User: An arginine on one helix of my target meets both chains of an antibody Fv. The target is a SUF system NifU family Fe-S cluster assembly protein from Cyanophyceae. How does the starting design sit around that arginine?

Target: MNTQNHLRNLQHQTILERAKYPQNRGKTNPIDRYQIGDNPLCGDRIELTIKFSQTKQIIEDIKFQGKGCVLTIASADLMAEILLGKTREEALEITEKFRQMLKGEISLSDNLPKLNIFQGVSQFPIRIKCVLLSWHTLKTALESPN

Starting Fv: VH: EVQLVESGGGLVQPGKSLKLSCEASGFDFESSVMHWVRQAPGRGLESVAYITSDSDNIKYADAVKGRFTVSRDNAKNLLFLQMNILKSEDTAMYYCARNDNDILYWGQGTMVTVSS VL: DIQMTQSPSSLPASLGDRVTINCQASQDLLLLLNWYQQKPGKAPKLLIYYADRLADGVPSRFSGSGSGRDSSFTISSLESEDIGSYYCQQSSTLPVTFGPGTKLEIK

Computed backbone of the complex, before any changes:
Amino acid sequence: MNTQNHLRNLQHQTILERAKYPQNRGKTNPIDRYQIGDNPLCGDRIELTIKFSQTKQIIEDIKFQGKGCVLTIASADLMAEILLGKTREEALEITEKFRQMLKGEISLSDNLPKLNIFQGVSQFPIRIKCVLLSWHTLKTALESPN
Amino acid sequence: EVQLVESGGGLVQPGKSLKLSCEASGFDFESSVMHWVRQAPGRGLESVAYITSDSDNIKYADAVKGRFTVSRDNAKNLLFLQMNILKSEDTAMYYCARNDNDILYWGQGTMVTVSS
Amino acid sequence: DIQMTQSPSSLPASLGDRVTINCQASQDLLLLLNWYQQKPGKAPKLLIYYADRLADGVPSRFSGSGSGRDSSFTISSLESEDIGSYYCQQSSTLPVTFGPGTKLEIK
């Protein structure tokens, strides 16, 4: 059994586990932002809620609800975990780096190693849309007027 | 209870047309990607067509492209397959299938026989 | 389109045997692979989803595994009601595609 097949299997099992037992499903309290995202190619629909710090510069909580494939749900859950405590600008930077990695434009750096579980997704354009749904929904929410 | 009921199969002559229907119930049809899958007698399963929930993405197997048209009526929970210029190699059981979380759920099928 | 192969194409076996069917894809499936049983004249029935998850109501003698492009399906102890055809099916991209099938027969 070679090491690459073992790593790939662990990455796929991590995706399935996050989709089965997401830690960030729900709604924030309070709801400072609300945004819906849709992906008709997979029949996915998510709702994001965001809680900001008192200064509105830091993401204090992200929760999601809705339906999606295992990739969509796992990505939304991981996004909520990674972006916790980030500034709005940092969240947008991480989103753009992840988008570029999935499209094959860059390699992910060591400072975002949790997102490597999606490295195989780049070979499936339809699945790139599934993985990015929550991240695009967040981007829309953060770019909305105050 | 989830149900998919195909109808419209039968015996037709080569070159003729037939329209299959699939009536769906017990699930959110309008948000589902839907499929037609066929199986020739004694042979394996073959994707014929799929249509996304909004009908914006449709694809056909090469063997039926230009002859078959898939469509849906989300208000009535109906999926259709219009089959034109039928050939003997189109003889098969035709299944309606729902995609739910990347798993296919099947109707019982309707038999299409194309024979002179 | 993702090409799927399956071996063996025909599998005669005795009651109580351990039976394994293999499935290969032309590219990594991200574990989005399902196994179906089909009895003559019936629609396919889901047995295994996401490579290794047992569908509700399916006996525990059935199992699956997957890694990258390769997947397998196992019946730990063959029973007479297991006669039928078995298909792997990928859902990683559209169109969905199927293995050519394995016809399982009891000797």

Reply: That is R127, which forms a salt bridge with H:D102 and hydrogen bonds with the backbone of L:S91 and L:S92. H: and L: mark the binder's heavy and light chains, target residues have no prefix, and numbering is sequential along each chain. The light chain covers H12, L16 and F124, while the heavy chain meets the P40 to C42 loop. All structures and outcomes here are computed, and none has been checked by experiment.

User: L:L31 rests on H12 and L16, and L:L32 grazes V70, L71 and R127. Is the interaction likely to be reinforced by L:L31I/L:L32Y?

Reply: No, it is predicted to be severely undermined. L:I31 keeps both partners and L:Y32 presses on L71 and R127. L:D28 gains F124, but L:I2 and L:Q27 lose it, and L:L30 leaves G120. The bulky ring may displace the loop, though either swap could be responsible.

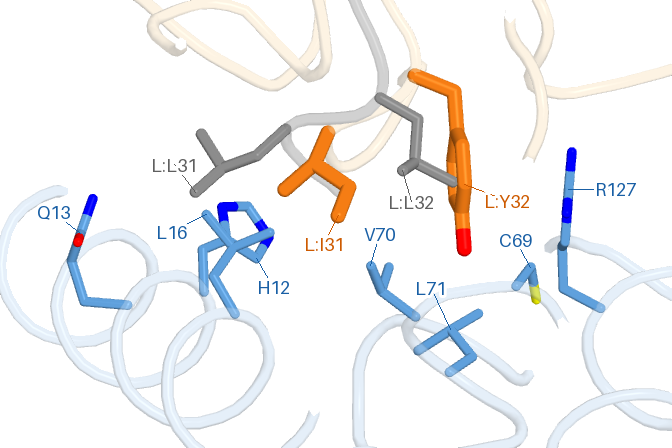
L:L31I/L:L32Y near H12, L16, L71 and R127, with old side chains gray, new ones orange and target residues blue. These views use one predicted model apiece and draw its polar contacts as dashes; some don't hold up in repeat predictions, and the text doesn't count them.

User: H:S53 skims P40, H:N101 skims G68 and C69, and L:S92 contacts F124 and R127. Is H:S53V/H:N101Q/L:S92D a help, a hindrance, or neither?

Reply: A major hindrance, by prediction. No reliable bound arrangement emerges, so there are no contacts to explain which swap matters.

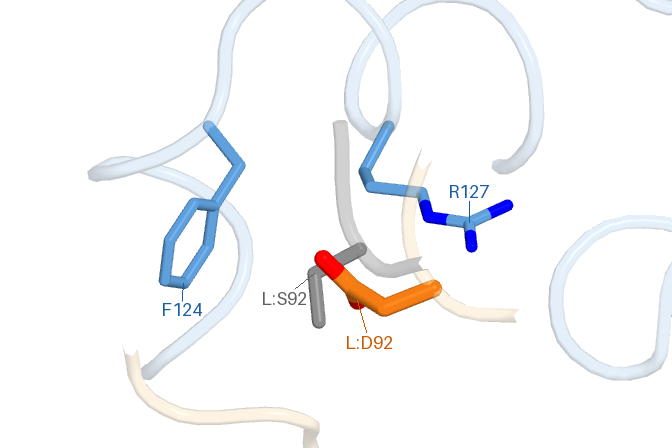
L:S92D beside F124 and R127.

User: H:D100 has no stable target partner, and H:S53 only skims P40. True or false: H:S53T/H:D100E weakens binding.

Reply: False, predicted binding strengthens, and this design becomes the parent sequence, the base for further swaps. H:T53 brushes P40 and G43, while H:E100 forms a salt bridge with K67. Glutamate's extra methylene plausibly brings the charge within reach, although neither swap is tested alone.

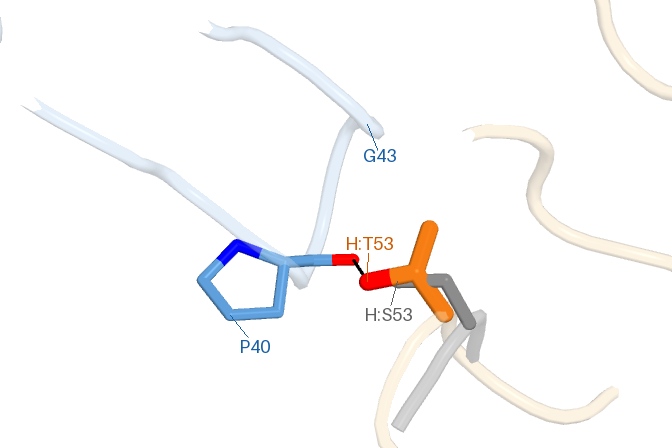
H:S53T beside P40 and G43.

User: H:T52 now lies against P40 and L41. Is H:T52S likely to reinforce the interaction?

Reply: Yes, it is predicted to, and the swap joins the parent sequence. H:S52 hardly touches either residue, but H:Y50 gains a hydrogen bond to the L41 backbone, H:T53 bonds backbone to backbone with P40, and L:L30 reaches R127. L:R53 also no longer sits close to the like charge of K20. Removing threonine's branch may let its neighbours settle against the target loop.

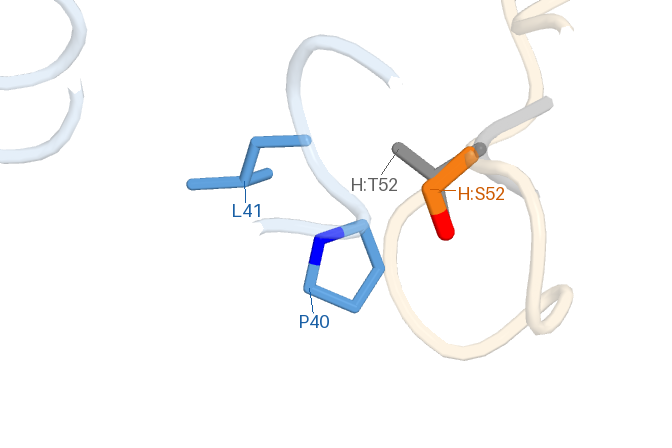
H:T52S beside P40 and L41.

User: L:R53 hydrogen bonds to Q13 and leans on L16. What is your verdict on L:R53F?

Reply: A predicted hindrance, so it is not kept. L:F53 lies against L16 and K20 without the Q13 bond, L:S67 gains a bond to N9, and L:L30 loses R127. These exchanges don't clearly explain the decline.

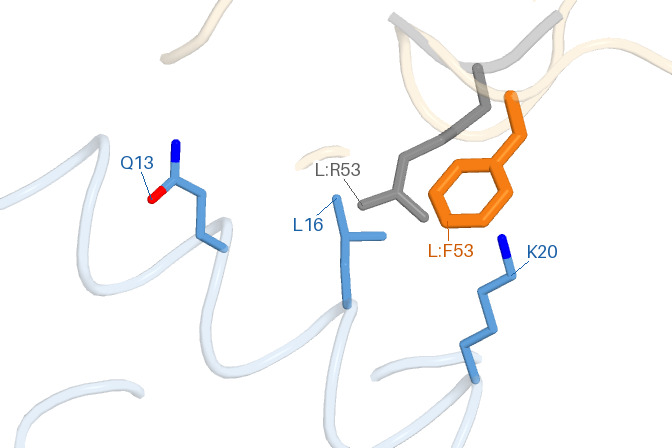
L:R53F among Q13, L16 and K20.

User: H:T53 and H:D54 sit against P40, and L:S92 against F124 and R127. True or false: H:T53Y/H:D54Y/L:S92Y weakens binding.

Reply: True, it is predicted to become far weaker, with no dependable placement on the target. Three large rings may crowd places where small residues approach closely.

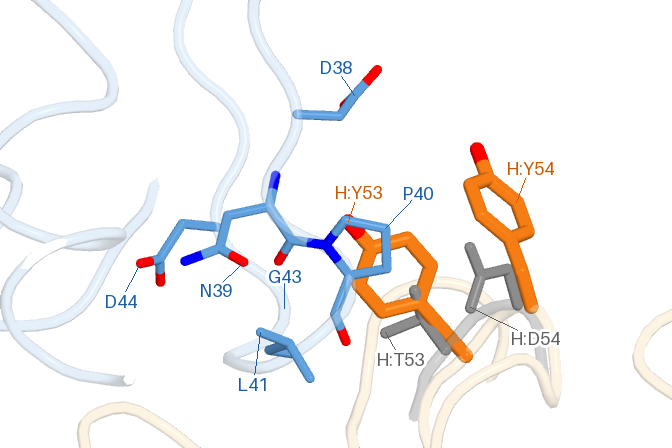
H:T53Y/H:D54Y laid onto the earlier design's pose, near N39, P40 and L41.

User: H:N101 grazes G68 and C69, while L:S92 touches F124 and bonds to R127 through its backbone. Is H:N101S/L:S92N likely to reinforce the interaction?

Reply: No, the prediction leaves it about as is, and the parent sequence stands. H:S101 bonds to the G68 backbone, L:N92 adds a hydrogen bond to R127, and L:D28 gains F124. The new bonds may only repay the cost of taking polar groups out of water.

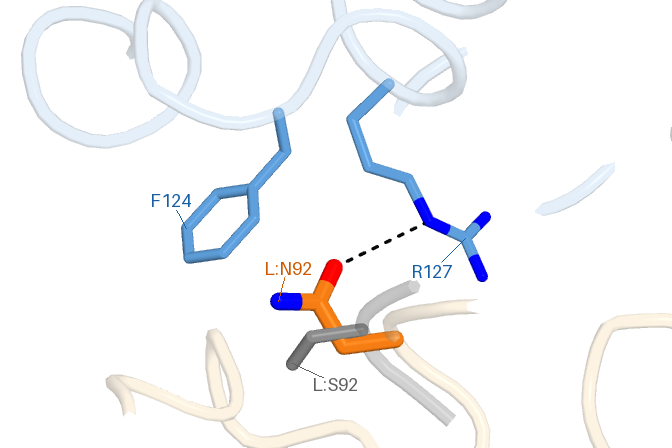
L:S92N, from the paired swaps, with F124 and R127.

User: And L:S92N alone, at that same contact with F124 and R127: help, hindrance, or neither?

Reply: Neither, really, in the prediction, so it is set aside. The extra R127 bond and the L:D28 contact with F124 both recur. Asparagine seems to fit without adding much on its own.

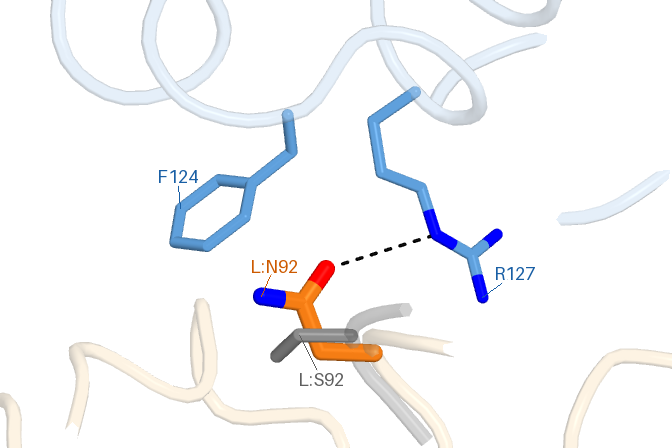
L:S92N alone, with F124 and R127.

User: In the parent sequence, L:L31 touches H12, L:L32 touches R127, and L:R53 meets Q13 and L16. True or false: L:L31N/L:L32F/L:R53D weakens binding.

Reply: True, modelled binding falls sharply. L:N31 bonds to H12, L:F32 spreads over C69, V70, L71 and R127, and L:D53 forms a salt bridge with K20. Yet L:Q27 loses F124 and L:L30 loses R127. Both designs with a ring replacing L:L32 fare badly, which suggests crowding, although both also replace L:L31.

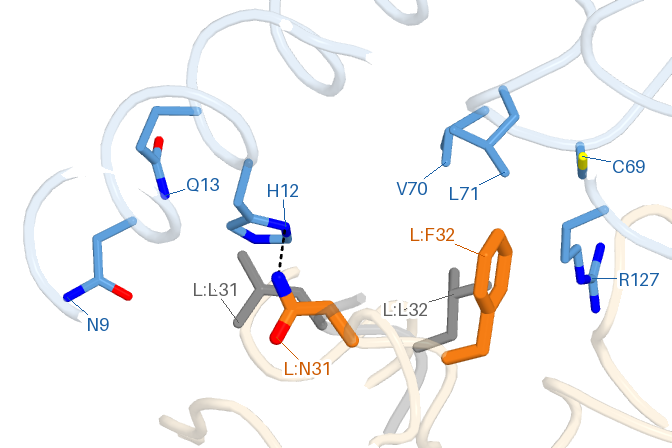
L:L31N/L:L32F near H12, C69, V70, L71 and R127.

User: Is the interaction likely to be reinforced by H:N101S alone, where the asparagine skims G68 and C69?

Reply: No, it is expected to stay much the same, and the parent sequence keeps asparagine. Serine skims the same pair, so this side chain probably contributes little here.

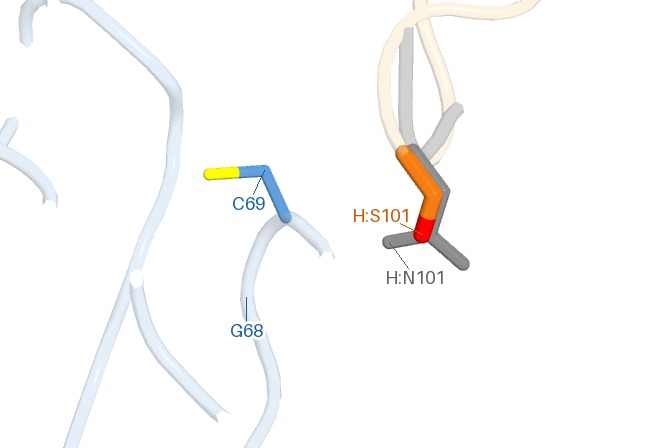
H:N101S beside G68 and C69.

User: H:D54 touches P40, the L:S91 backbone bonds to R127, and L:T93 rests on F124. What is your verdict on H:D54S/L:S91R/L:T93K?

Reply: A large predicted hindrance, with no trustworthy bound structure. Two long, positive side chains near R127 could repel or crowd it, but their effect can't be separated from the heavy chain swap.

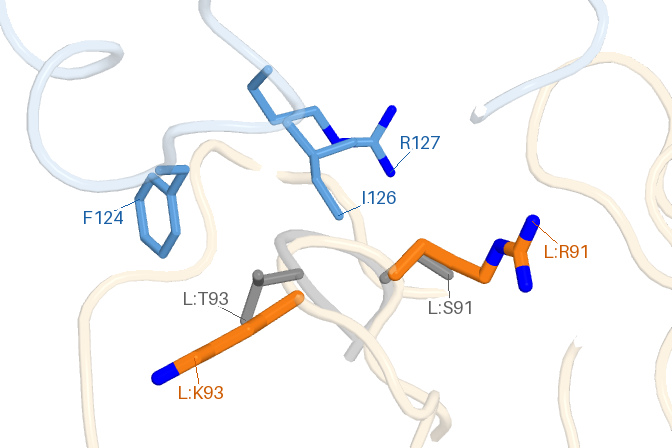
L:S91R/L:T93K near F124, I126 and R127.

User: H:S52 brushes P40 and L41, and L:L94 lies on I126. True or false: H:S52P/L:L94F weakens binding.

Reply: False; predicted binding barely shifts, and neither swap is kept. H:P52 settles against L41 and L:F94 keeps I126, suggesting some tolerance at both positions. L:L30 loses R127 and L:R53 loses its Q13 bond, so those contacts look dispensable here.

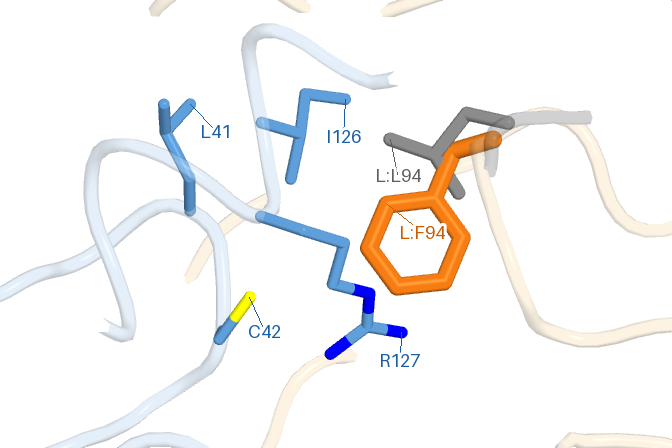
L:L94F with L41, C42, I126 and R127.

User: L:D52 and L:R53 both bond to Q13, the latter also touching L16, and L:S92 meets F124 and R127. Is L:D52R/L:R53F/L:S92N likely to reinforce the interaction?

Reply: Yes, it is predicted to be reinforced, and all three swaps enter the parent sequence. L:R52 bonds to N9 and lies on L16, L:F53 covers L16 and K20, and L:N92 adds its R127 bond. H:N101 engages G68 and H:D102 reaches C69, while L:L30 loses G120 and L:Y50 loses L16.

Alone, L:R53F hurts and L:S92N is neutral, so the gain presumably comes from L:D52R or from the combination. Shifting the arginine one place may preserve a polar anchor on the helix while the ring covers nearby nonpolar surface.

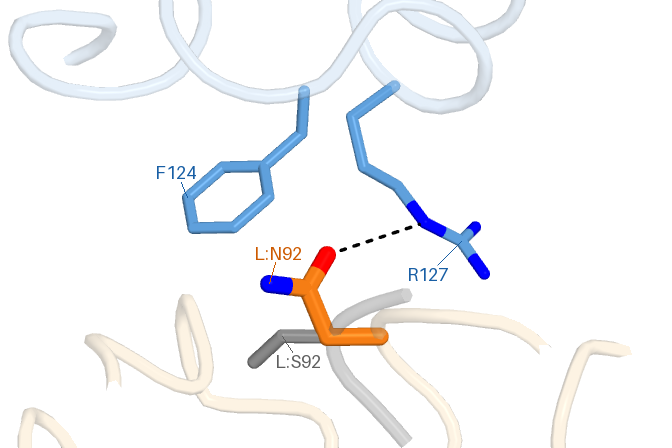
L:S92N, from the triple swap, with F124 and R127.

User: H:T53 holds P40, H:E100 pairs with K67, and L:L31 now covers H12, I15 and L16. Is H:T53I/H:E100R/L:L31M a help, a hindrance, or neither?

Reply: A hindrance, as modelled. H:I53 keeps P40 and adds G43, but H:R100 has no steady partner and L:M31 retains only H12. The recent gains at G68 and C69 also vanish. Reversing the charge opposite K67 is a plausible cause, though it is not isolated.

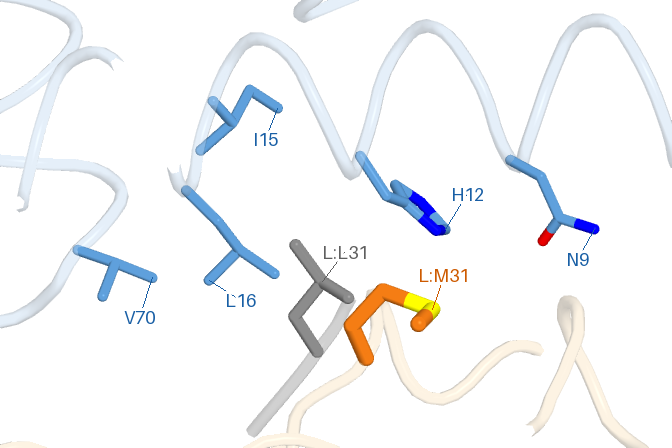
L:L31M near H12, I15 and L16.

User: H:Y50 hydrogen bonds to the L41 backbone. True or false: H:Y50R weakens binding.

Reply: False; computed binding hardly moves, and tyrosine stays. Arginine also bonds to that backbone, so a donor with enough reach may be all this position needs.

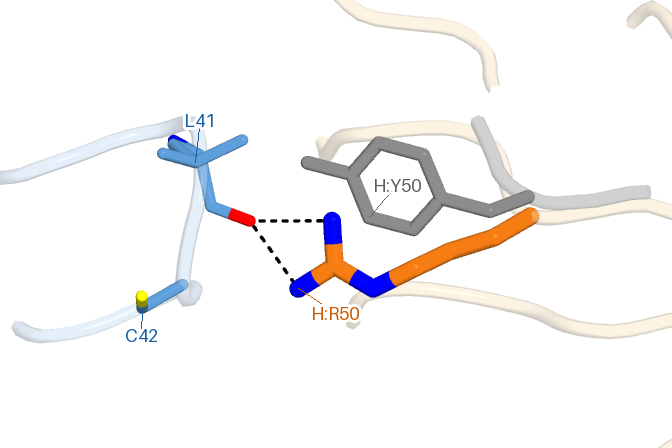
H:Y50R beside L41 and C42.

User: L:L30 nestles among L71, V121, F124 and R127, L:L31 covers H12, I15 and L16, and L:L94 touches I126. Is L:L30N/L:L31M/L:L94Y likely to reinforce the interaction?

Reply: No, it is predicted to be badly undermined. L:M31 and L:Y94 keep their partners, but L:N30 only grazes its surroundings. L:D28 loses F124, L:Y50 loses C69, and L:N92 loses its extra R127 bond. A polar amide in that largely hydrophobic patch is the likeliest cause, though the other swaps may contribute.

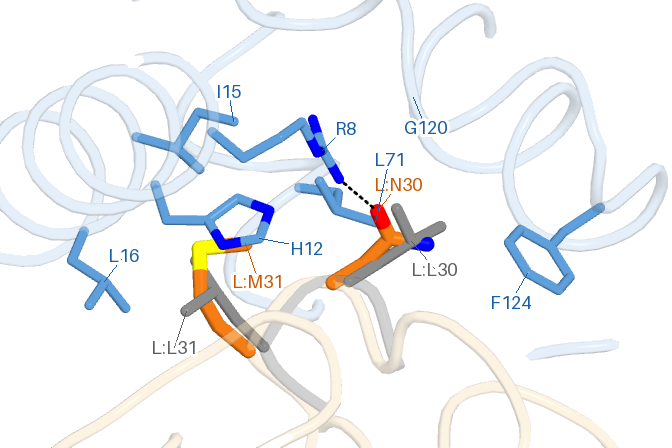
L:L30N/L:L31M near H12, I15, L16, L71 and F124.

User: Which design comes out best overall?

Reply: The one carrying H:T52S/H:S53T/H:D100E/L:D52R/L:R53F/L:S92N. Its interface is confidently modelled, and it is predicted to bind far better than the start.

Its sequence is: VH: EVQLVESGGGLVQPGKSLKLSCEASGFDFESSVMHWVRQAPGRGLESVAYISTDSDNIKYADAVKGRFTVSRDNAKNLLFLQMNILKSEDTAMYYCARNENDILYWGQGTMVTVSS VL: DIQMTQSPSSLPASLGDRVTINCQASQDLLLLLNWYQQKPGKAPKLLIYYARFLADGVPSRFSGSGSGRDSSFTISSLESEDIGSYYCQQSNTLPVTFGPGTKLEIK

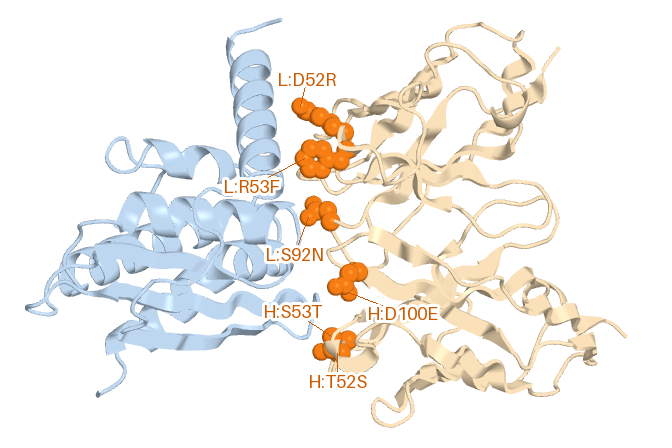
The whole final complex, with the target pale blue, the binder pale orange and side chains that differ from the start as orange spheres.

User: What does this target want from a binder?

Reply: The predictions favor nonpolar contacts framed by complementary charges. L:L30 fills the patch around L71, V121 and F124, L:L31 covers H12, I15 and L16, and L:L94 meets I126. Acidic side chains face the target's positive ones: H:D102 at R127, H:E100 at K67 and L:D28 at R8.

They also favor close backbone contacts, from L:S91 and L:N92 to R127 and from H:T53 to P40, with serine preferred to threonine at H:52 and a long donor at H:50. Near L16, L:F53 is favored only in the company of L:R52 and L:N92.

They argue against rings at L:32, a polar residue at L:30, added positive charge facing R127 or K67, and several bulky swaps at the close backbone contacts, although each warning rests on combined swaps. An extra hydrogen bond alone does not guarantee better predicted binding.